An antibody Fv against an OmpR family response regulator

We start with an antibody Fv that sits across a helix and the neighbouring loops of its target, a DNA-binding response regulator of the OmpR family from Alphaproteobacteria. Every structure and change in binding here is a computational prediction, not an experimental observation.

The target sequence: MTALPPSESVPPAHPRDRPLSGRRILVVEDEYLIAIEIERWLQEAGAEVAGPVPDAERALALIETEALDAAVLDVHLNGEPAYVIADRLTACGVPYLFATGEVRLAEGSDYRAHAVLGKPLLDDELLRAVSRLIAH

The starting Fv: VH: QVQLVQSGAEVKKPGASVKVSCKVSGYSITNYAMHWVRQAPGKGLEWMGGFFGFYDGTIYAQKFQGRVTMTEDTSTDTAYMELSSLRSEDTAVYYCATSSGYGTSLDRMDPWGQGTLVTVSS VL: QSVVTQPPSVSAAPGQKVTISCSGSSSNTRLEAFSWYQQLPGTAPKLLIYDNNKRPSGIPDRFSGSKSGTSATLGITGLQTGDEADYYCGTLDFDTYEVVFGGGTKLTVL

In silico complex, binder last:
Amino acid sequence: MTALPPSESVPPAHPRDRPLSGRRILVVEDEYLIAIEIERWLQEAGAEVAGPVPDAERALALIETEALDAAVLDVHLNGEPAYVIADRLTACGVPYLFATGEVRLAEGSDYRAHAVLGKPLLDDELLRAVSRLIAH
Amino acid sequence: QVQLVQSGAEVKKPGASVKVSCKVSGYSITNYAMHWVRQAPGKGLEWMGGFFGFYDGTIYAQKFQGRVTMTEDTSTDTAYMELSSLRSEDTAVYYCATSSGYGTSLDRMDPWGQGTLVTVSS
Amino acid sequence: QSVVTQPPSVSAAPGQKVTISCSGSSSNTRLEAFSWYQQLPGTAPKLLIYDNNKRPSGIPDRFSGSKSGTSATLGITGLQTGDEADYYCGTLDFDTYEVVFGGGTKLTVL
């Protein structure tokens, strides 16, 4: 179980420092408390959050119905890899990153081209990574 | 549109338990977070706990830990809150409320049930 | 002793503006996602503001919200006699993951 580190209290960024304003970000995370921390960080950066949702079924439904700018995926959801979600995002042209307790993805897989963040997550690290995904 | 209809008023003696129901109509209960909030006569709102949409789990407010149980029956789209070892201080209107956003929108309680008065008197 | 504190009452004349504060303790730095609820006599609470400053559909723009640090403010302009109610702030405490309500503020429209 990866616990998020205690966050130092930081005032929300000024309006000009809300780098995700107007963006819609999918979050797929099966641990509730981690999901609400990620949601809060993205919202403070100006984003709208699709989800969070804990599983592939709900994630795939959101991918089919929402105009997404990016996604944050846990590599494993309930003990299974999230690759079916990643494949669908790729097919839809939606950039994504993995958040994982394990830093390696399957060697030789198409998923290696995407950013991978280690847990425990830090808010500034996540926000920078998502911003870079959207800017590409 | 989601509507929440709660069970009727109850009168209980100290030491008993009460189980309040909240039937969700129009949508599946598994698609929404469900909160339980109470309000003693002339007093403010007090969050008791809830379960959170698609996630498996319930968080109880520390004040009620050990006395409260929150469950759901997905076949009837009904949520339940049971409070045990009742005291006169538990006299209150008990509300259910959903979060209308996806997932974890804990700050967005809308809509609310009509409330259930529970009176604990000896 | 609530985690957040509201004034017990405020008053103003019809047509005027009022603000209602919701003040967090300086010792609790993880109060986030403030919301505001209106409760008319004999009714369930009604959501006015969520996520600090967002209005659900159907809430007029004379209701506004803001957050500064661990404190929040509800603003009501163009007061009407129908605005006379109790107002509650709510917040998410990320140290406990509980929803915490303020004690409520009774608004009187004179």

Numbering is sequential along each chain. Heavy-chain F52, Y55, I59 and L106 surround target Y32, and heavy-chain Y55 also hydrogen-bonds to the backbone of target E29. Farther along the helix, light-chain Y97 rests on target L33 and I36 and hydrogen-bonds to E37. Light-chain R30 and E32 form salt bridges with target E37 and R40, respectively. Each candidate is made from, and compared with, the best design so far, which we call the parent.

Our first candidate, heavy-chain L106F, ranks about the same as the parent. In CDR-H3, the phenylalanine keeps the leucine's contact with target Y32 and also reaches I36. The extra contact brings no evident benefit, so leucine stays.

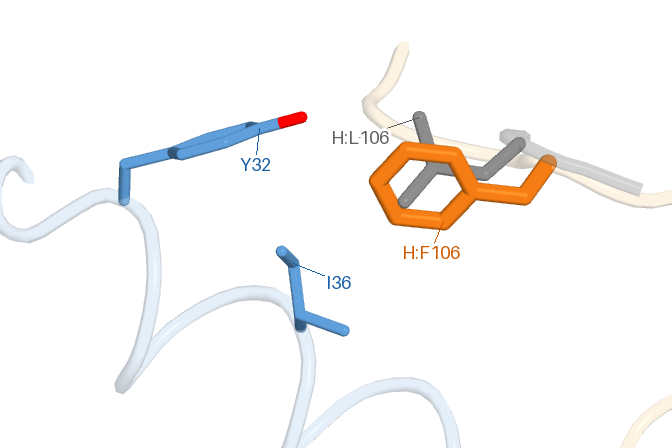
Heavy-chain L106F beside target Y32 and I36, with the old side chain gray, the new one orange and target residues blue. These views use one predicted model apiece and draw its polar contacts as dashes; some don't hold up in repeat predictions, and the text doesn't count them.

Next come heavy-chain F54Q and T104L with light-chain E32Y and F94Y. Predicted affinity increases. Heavy-chain L104 gives up threonine's hydrogen bond to target E39 but adds A35 to its contacts with I36 and P52, a nonpolar patch suited to leucine. Heavy-chain Q54 still meets target P54 and R58.

Light-chain Y32 trades the salt bridge for packing against target R40 and E44, removing a negative charge near E44, while light-chain Y94 keeps target I36 and R40 but loses E37. Better nonpolar packing and less repulsion may both help, though we cannot credit any one replacement. All four are carried forward.

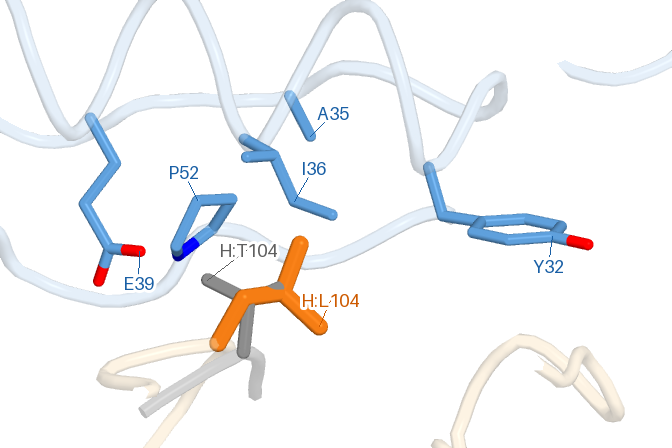
Heavy-chain T104L with target Y32, A35, I36, E39 and P52.

Now take heavy-chain L106F with light-chain D51L, Y94L and Y97A. This candidate ranks far lower. Light-chain Y97 lies against target L33, I36 and E37 and hydrogen-bonds to the glutamate, whereas alanine only grazes L33. Light-chain L94 loses target I36, although light-chain L51 gains target Q43. Removing two rings from the helix plausibly outweighs that gain.

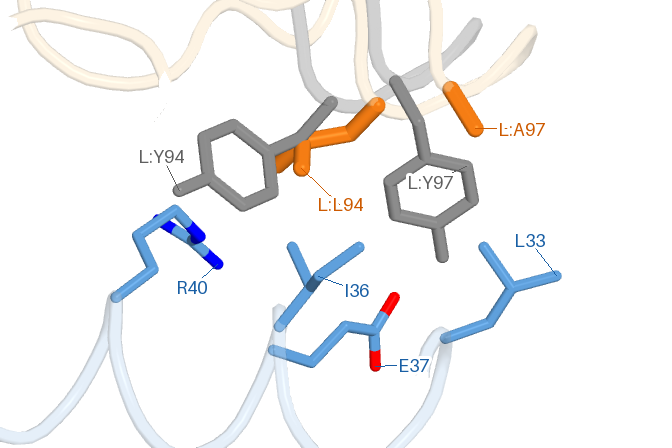
Light-chain Y97A and Y94L facing target L33, I36, E37 and R40.

Combining heavy-chain F52M and Y55R with light-chain Y32W and Y97S is computed to be strongly unfavorable. The candidate cannot be placed reliably, so we have no new contacts to read. We can say that it removes rings around target Y32, along with the tyrosines that hydrogen-bond to target E29 and E37.

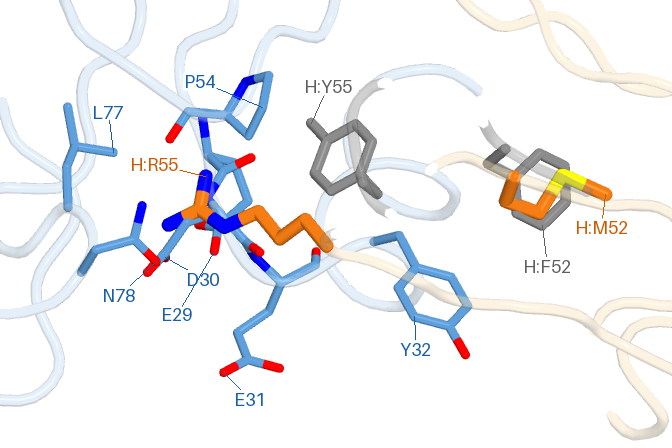
Heavy-chain Y55R and F52M laid onto the parent's pose, near target E29, D30, E31, Y32 and P54.

With heavy-chain Y55F, S100T and L104I plus light-chain Y94L, predicted affinity decreases sharply. Heavy-chain I104 touches the same residues as leucine, and heavy-chain position 100 has no stable contact either way. Suspicion therefore falls on heavy-chain F55, which lacks the hydroxyl for bonding to target E29, and light-chain L94, which again loses target I36. Their effects cannot be separated here.

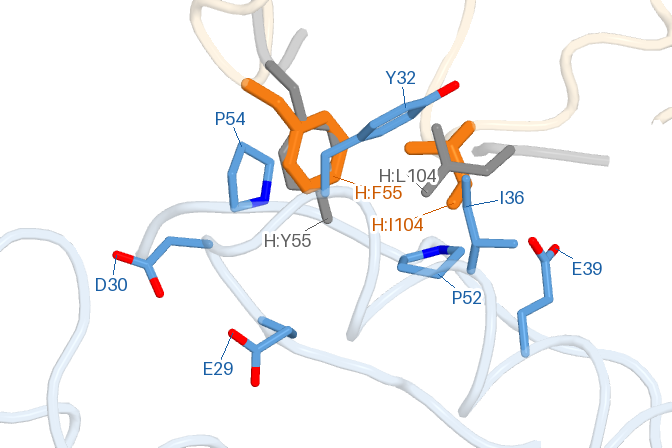
Heavy-chain Y55F and L104I with target E29, Y32, I36, P52 and P54.

Heavy-chain Y55H together with light-chain Y32R, K54E and Y94P is expected to reduce affinity. The Fv adopts a different pose. Heavy-chain H55 retains only target E31 from the tyrosine's broad footprint, light-chain P94 loses target I36, and light-chain E54 makes no lasting contact. A new salt bridge from light-chain R32 to target E44 apparently does not compensate.

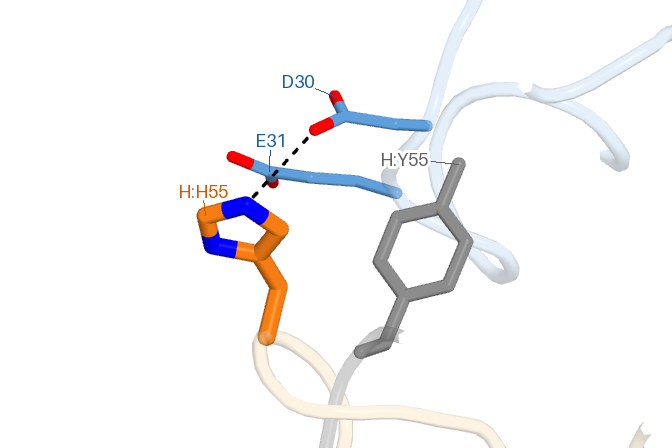
Heavy-chain Y55H near target D30 and E31, with the parent laid onto the new pose.

Heavy-chain G103E leaves predicted affinity essentially unchanged. This CDR-H3 glycine just brushes target G51 and P52, and the glutamate finds no consistent partner. Packing shifts a little elsewhere, and we keep the parent.

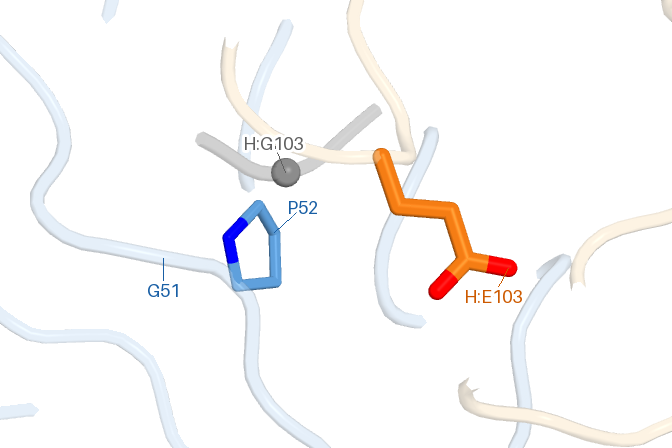
Heavy-chain G103E beside target G51 and P52.

In CDR-H1, heavy-chain N31Q is computed to be roughly neutral. The asparagine scarcely reaches target R58 and the glutamine holds no steady contact, so there seems little to lose. Asparagine stays.

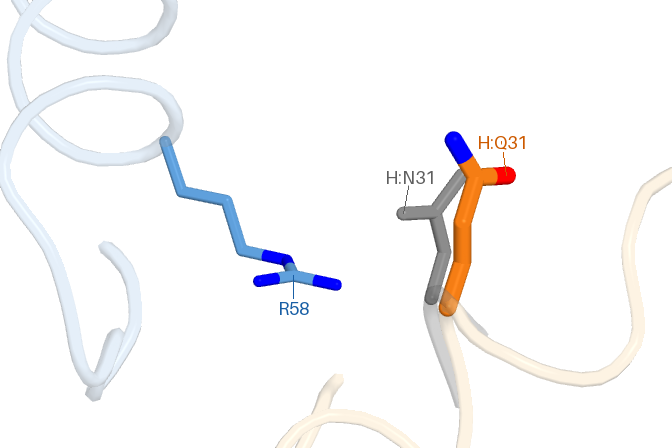
Heavy-chain N31Q near target R58.

What about heavy-chain L104K? It ranks far lower, and no dependable pose emerges. The leucine lies on target A35, I36 and P52, and burying a charged amine there would presumably be costly, even with target E39 nearby.

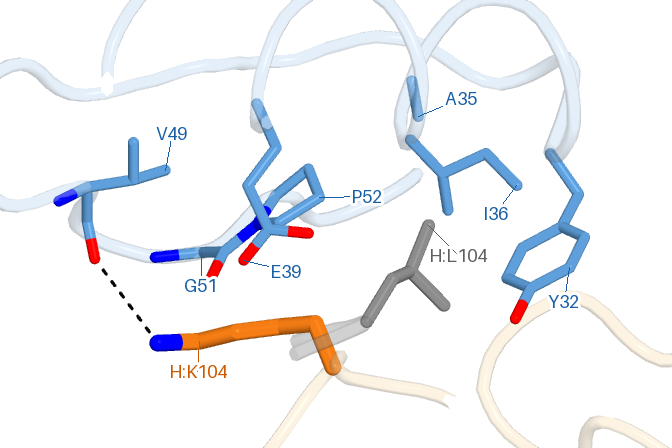
Heavy-chain L104K with target A35, I36, E39 and P52.

Turning to CDR-L3, light-chain Y97V is computed to be unfavorable. Valine only skims target L33 and I36 and cannot hydrogen-bond to E37. This lone replacement isolates the tyrosine's value, which probably comes from its reach, its hydroxyl or both.

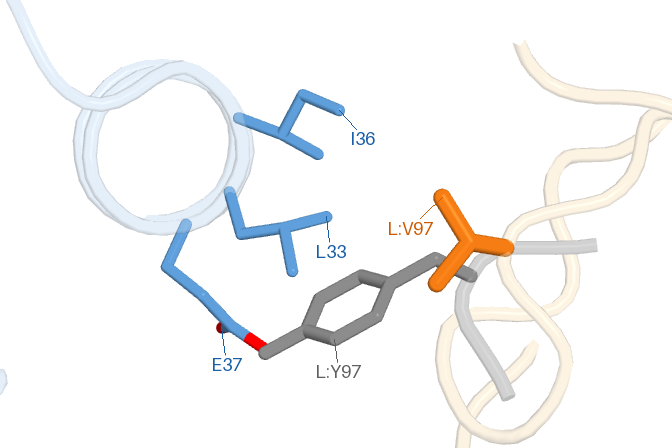
Light-chain Y97V facing target L33, I36 and E37.

The next candidate joins heavy-chain Y55F to light-chain A33V, N52D and Y94P, and predicted affinity decreases. There are new contacts: light-chain V33 meets target E44, and light-chain D52 forms a salt bridge with target R18. But heavy-chain F55 loses the bond to target E29, light-chain P94 hardly reaches target R40, and light-chain R30 loses its salt bridge to target E37. The additions seem not to repay those losses.

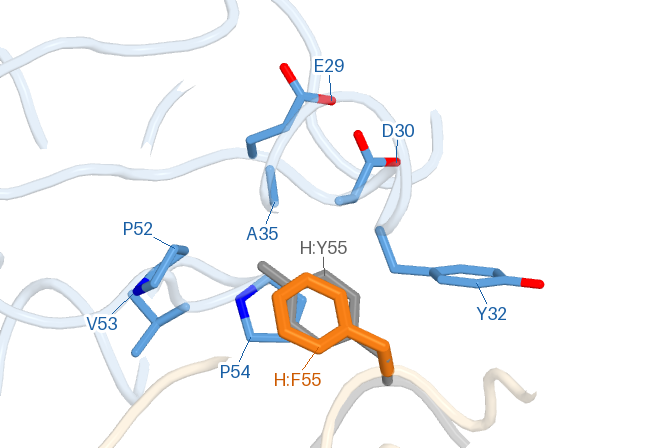
Heavy-chain Y55F among target E29, D30, Y32, A35 and P54.

Back in CDR-H3, heavy-chain G103S is expected to enhance affinity. Where glycine offers only a glancing touch, serine hydrogen-bonds to target E39, and the backbones of heavy-chain L104 and S105 now bond to that glutamate too. A small donor appears to help the loop gather around the carboxylate, which the glutamate tried earlier would not do. This candidate becomes the parent.

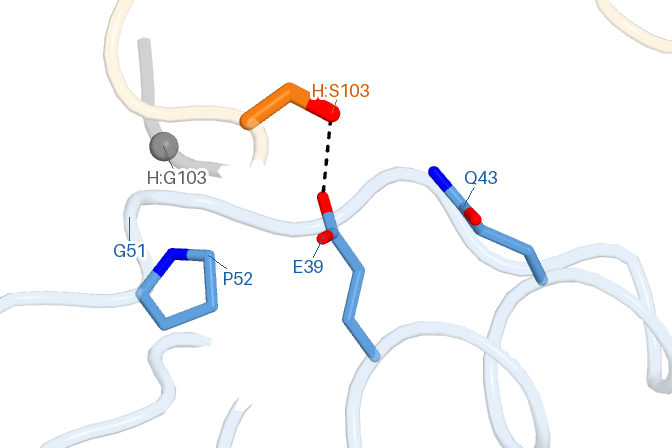
Heavy-chain G103S with target E39, Q43, G51 and P52.

With light-chain Y97K, predicted affinity decreases greatly. Lysine forms a salt bridge with target E37 but abandons the tyrosine's packing on L33 and I36. Taken with valine, this suggests that the position needs to cover the nonpolar surface as well as reach the glutamate.

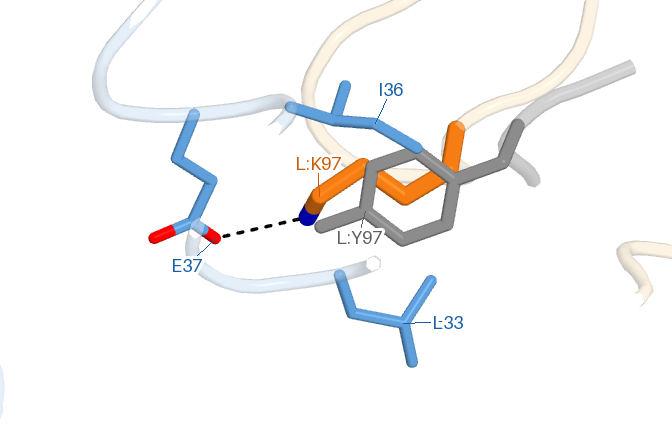
Light-chain Y97K beside target L33, I36 and E37.

Heavy-chain Q54W, S103R, L104A and L106F together rank far lower. Without a trustworthy pose, contacts cannot settle why. Losing the serine's bond to target E39 and the leucine's packing on target A35, I36 and P52 is one plausible cause.

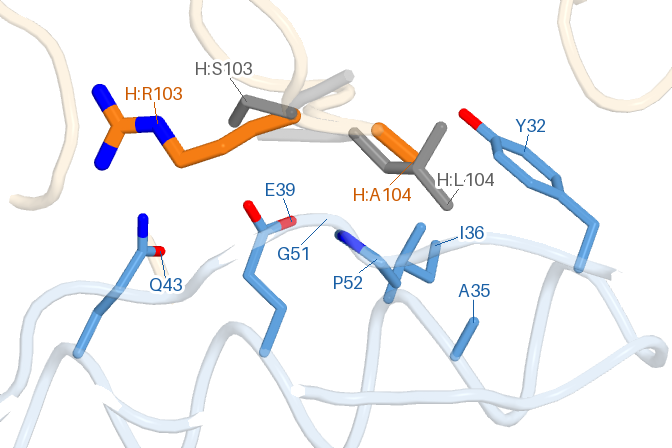
Heavy-chain L104A and S103R with target A35, I36, E39, Q43 and P52.

The best design overall thus carries heavy-chain F54Q, G103S and T104L with light-chain E32Y and F94Y. It ranks far higher than the start, and its interface is predicted with moderate confidence.

Its sequence: VH: QVQLVQSGAEVKKPGASVKVSCKVSGYSITNYAMHWVRQAPGKGLEWMGGFFGQYDGTIYAQKFQGRVTMTEDTSTDTAYMELSSLRSEDTAVYYCATSSGYSLSLDRMDPWGQGTLVTVSS VL: QSVVTQPPSVSAAPGQKVTISCSGSSSNTRLYAFSWYQQLPGTAPKLLIYDNNKRPSGIPDRFSGSKSGTSATLGITGLQTGDEADYYCGTLDYDTYEVVFGGGTKLTVL

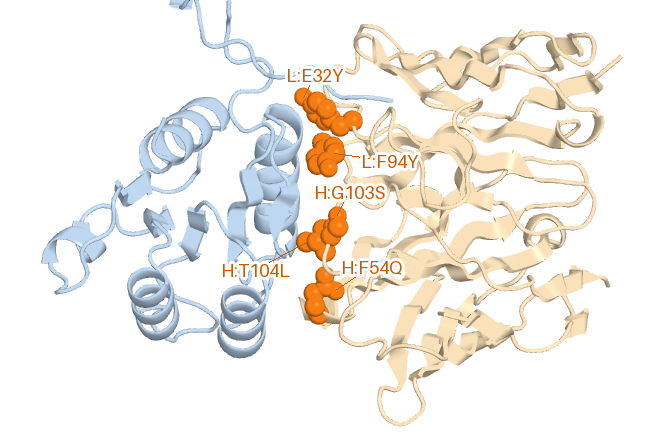
The final complex, with the target pale blue, the Fv pale orange and side chains that differ from the start as orange spheres.

So what does this target want? The predictions favor tyrosines that both pack and hydrogen-bond: heavy-chain Y55 between target Y32, P54 and the E29 backbone, and light-chain Y97 across target L33, I36 and E37. In CDR-H3, they favor a small donor at heavy-chain 103 for target E39, next to leucine at heavy-chain 104 for the nonpolar patch. Tyrosines at light-chain 32 and 94 appear to suit the surface around target R40, though that evidence comes only from combined replacements.

The predictions argue against lysine at heavy-chain 104 or light-chain 97, against shortening light-chain Y97, and, less directly, against removing the hydroxyl of heavy-chain Y55 or the ring at light-chain 94. In these candidates, a new salt bridge does not make up for giving up those contacts.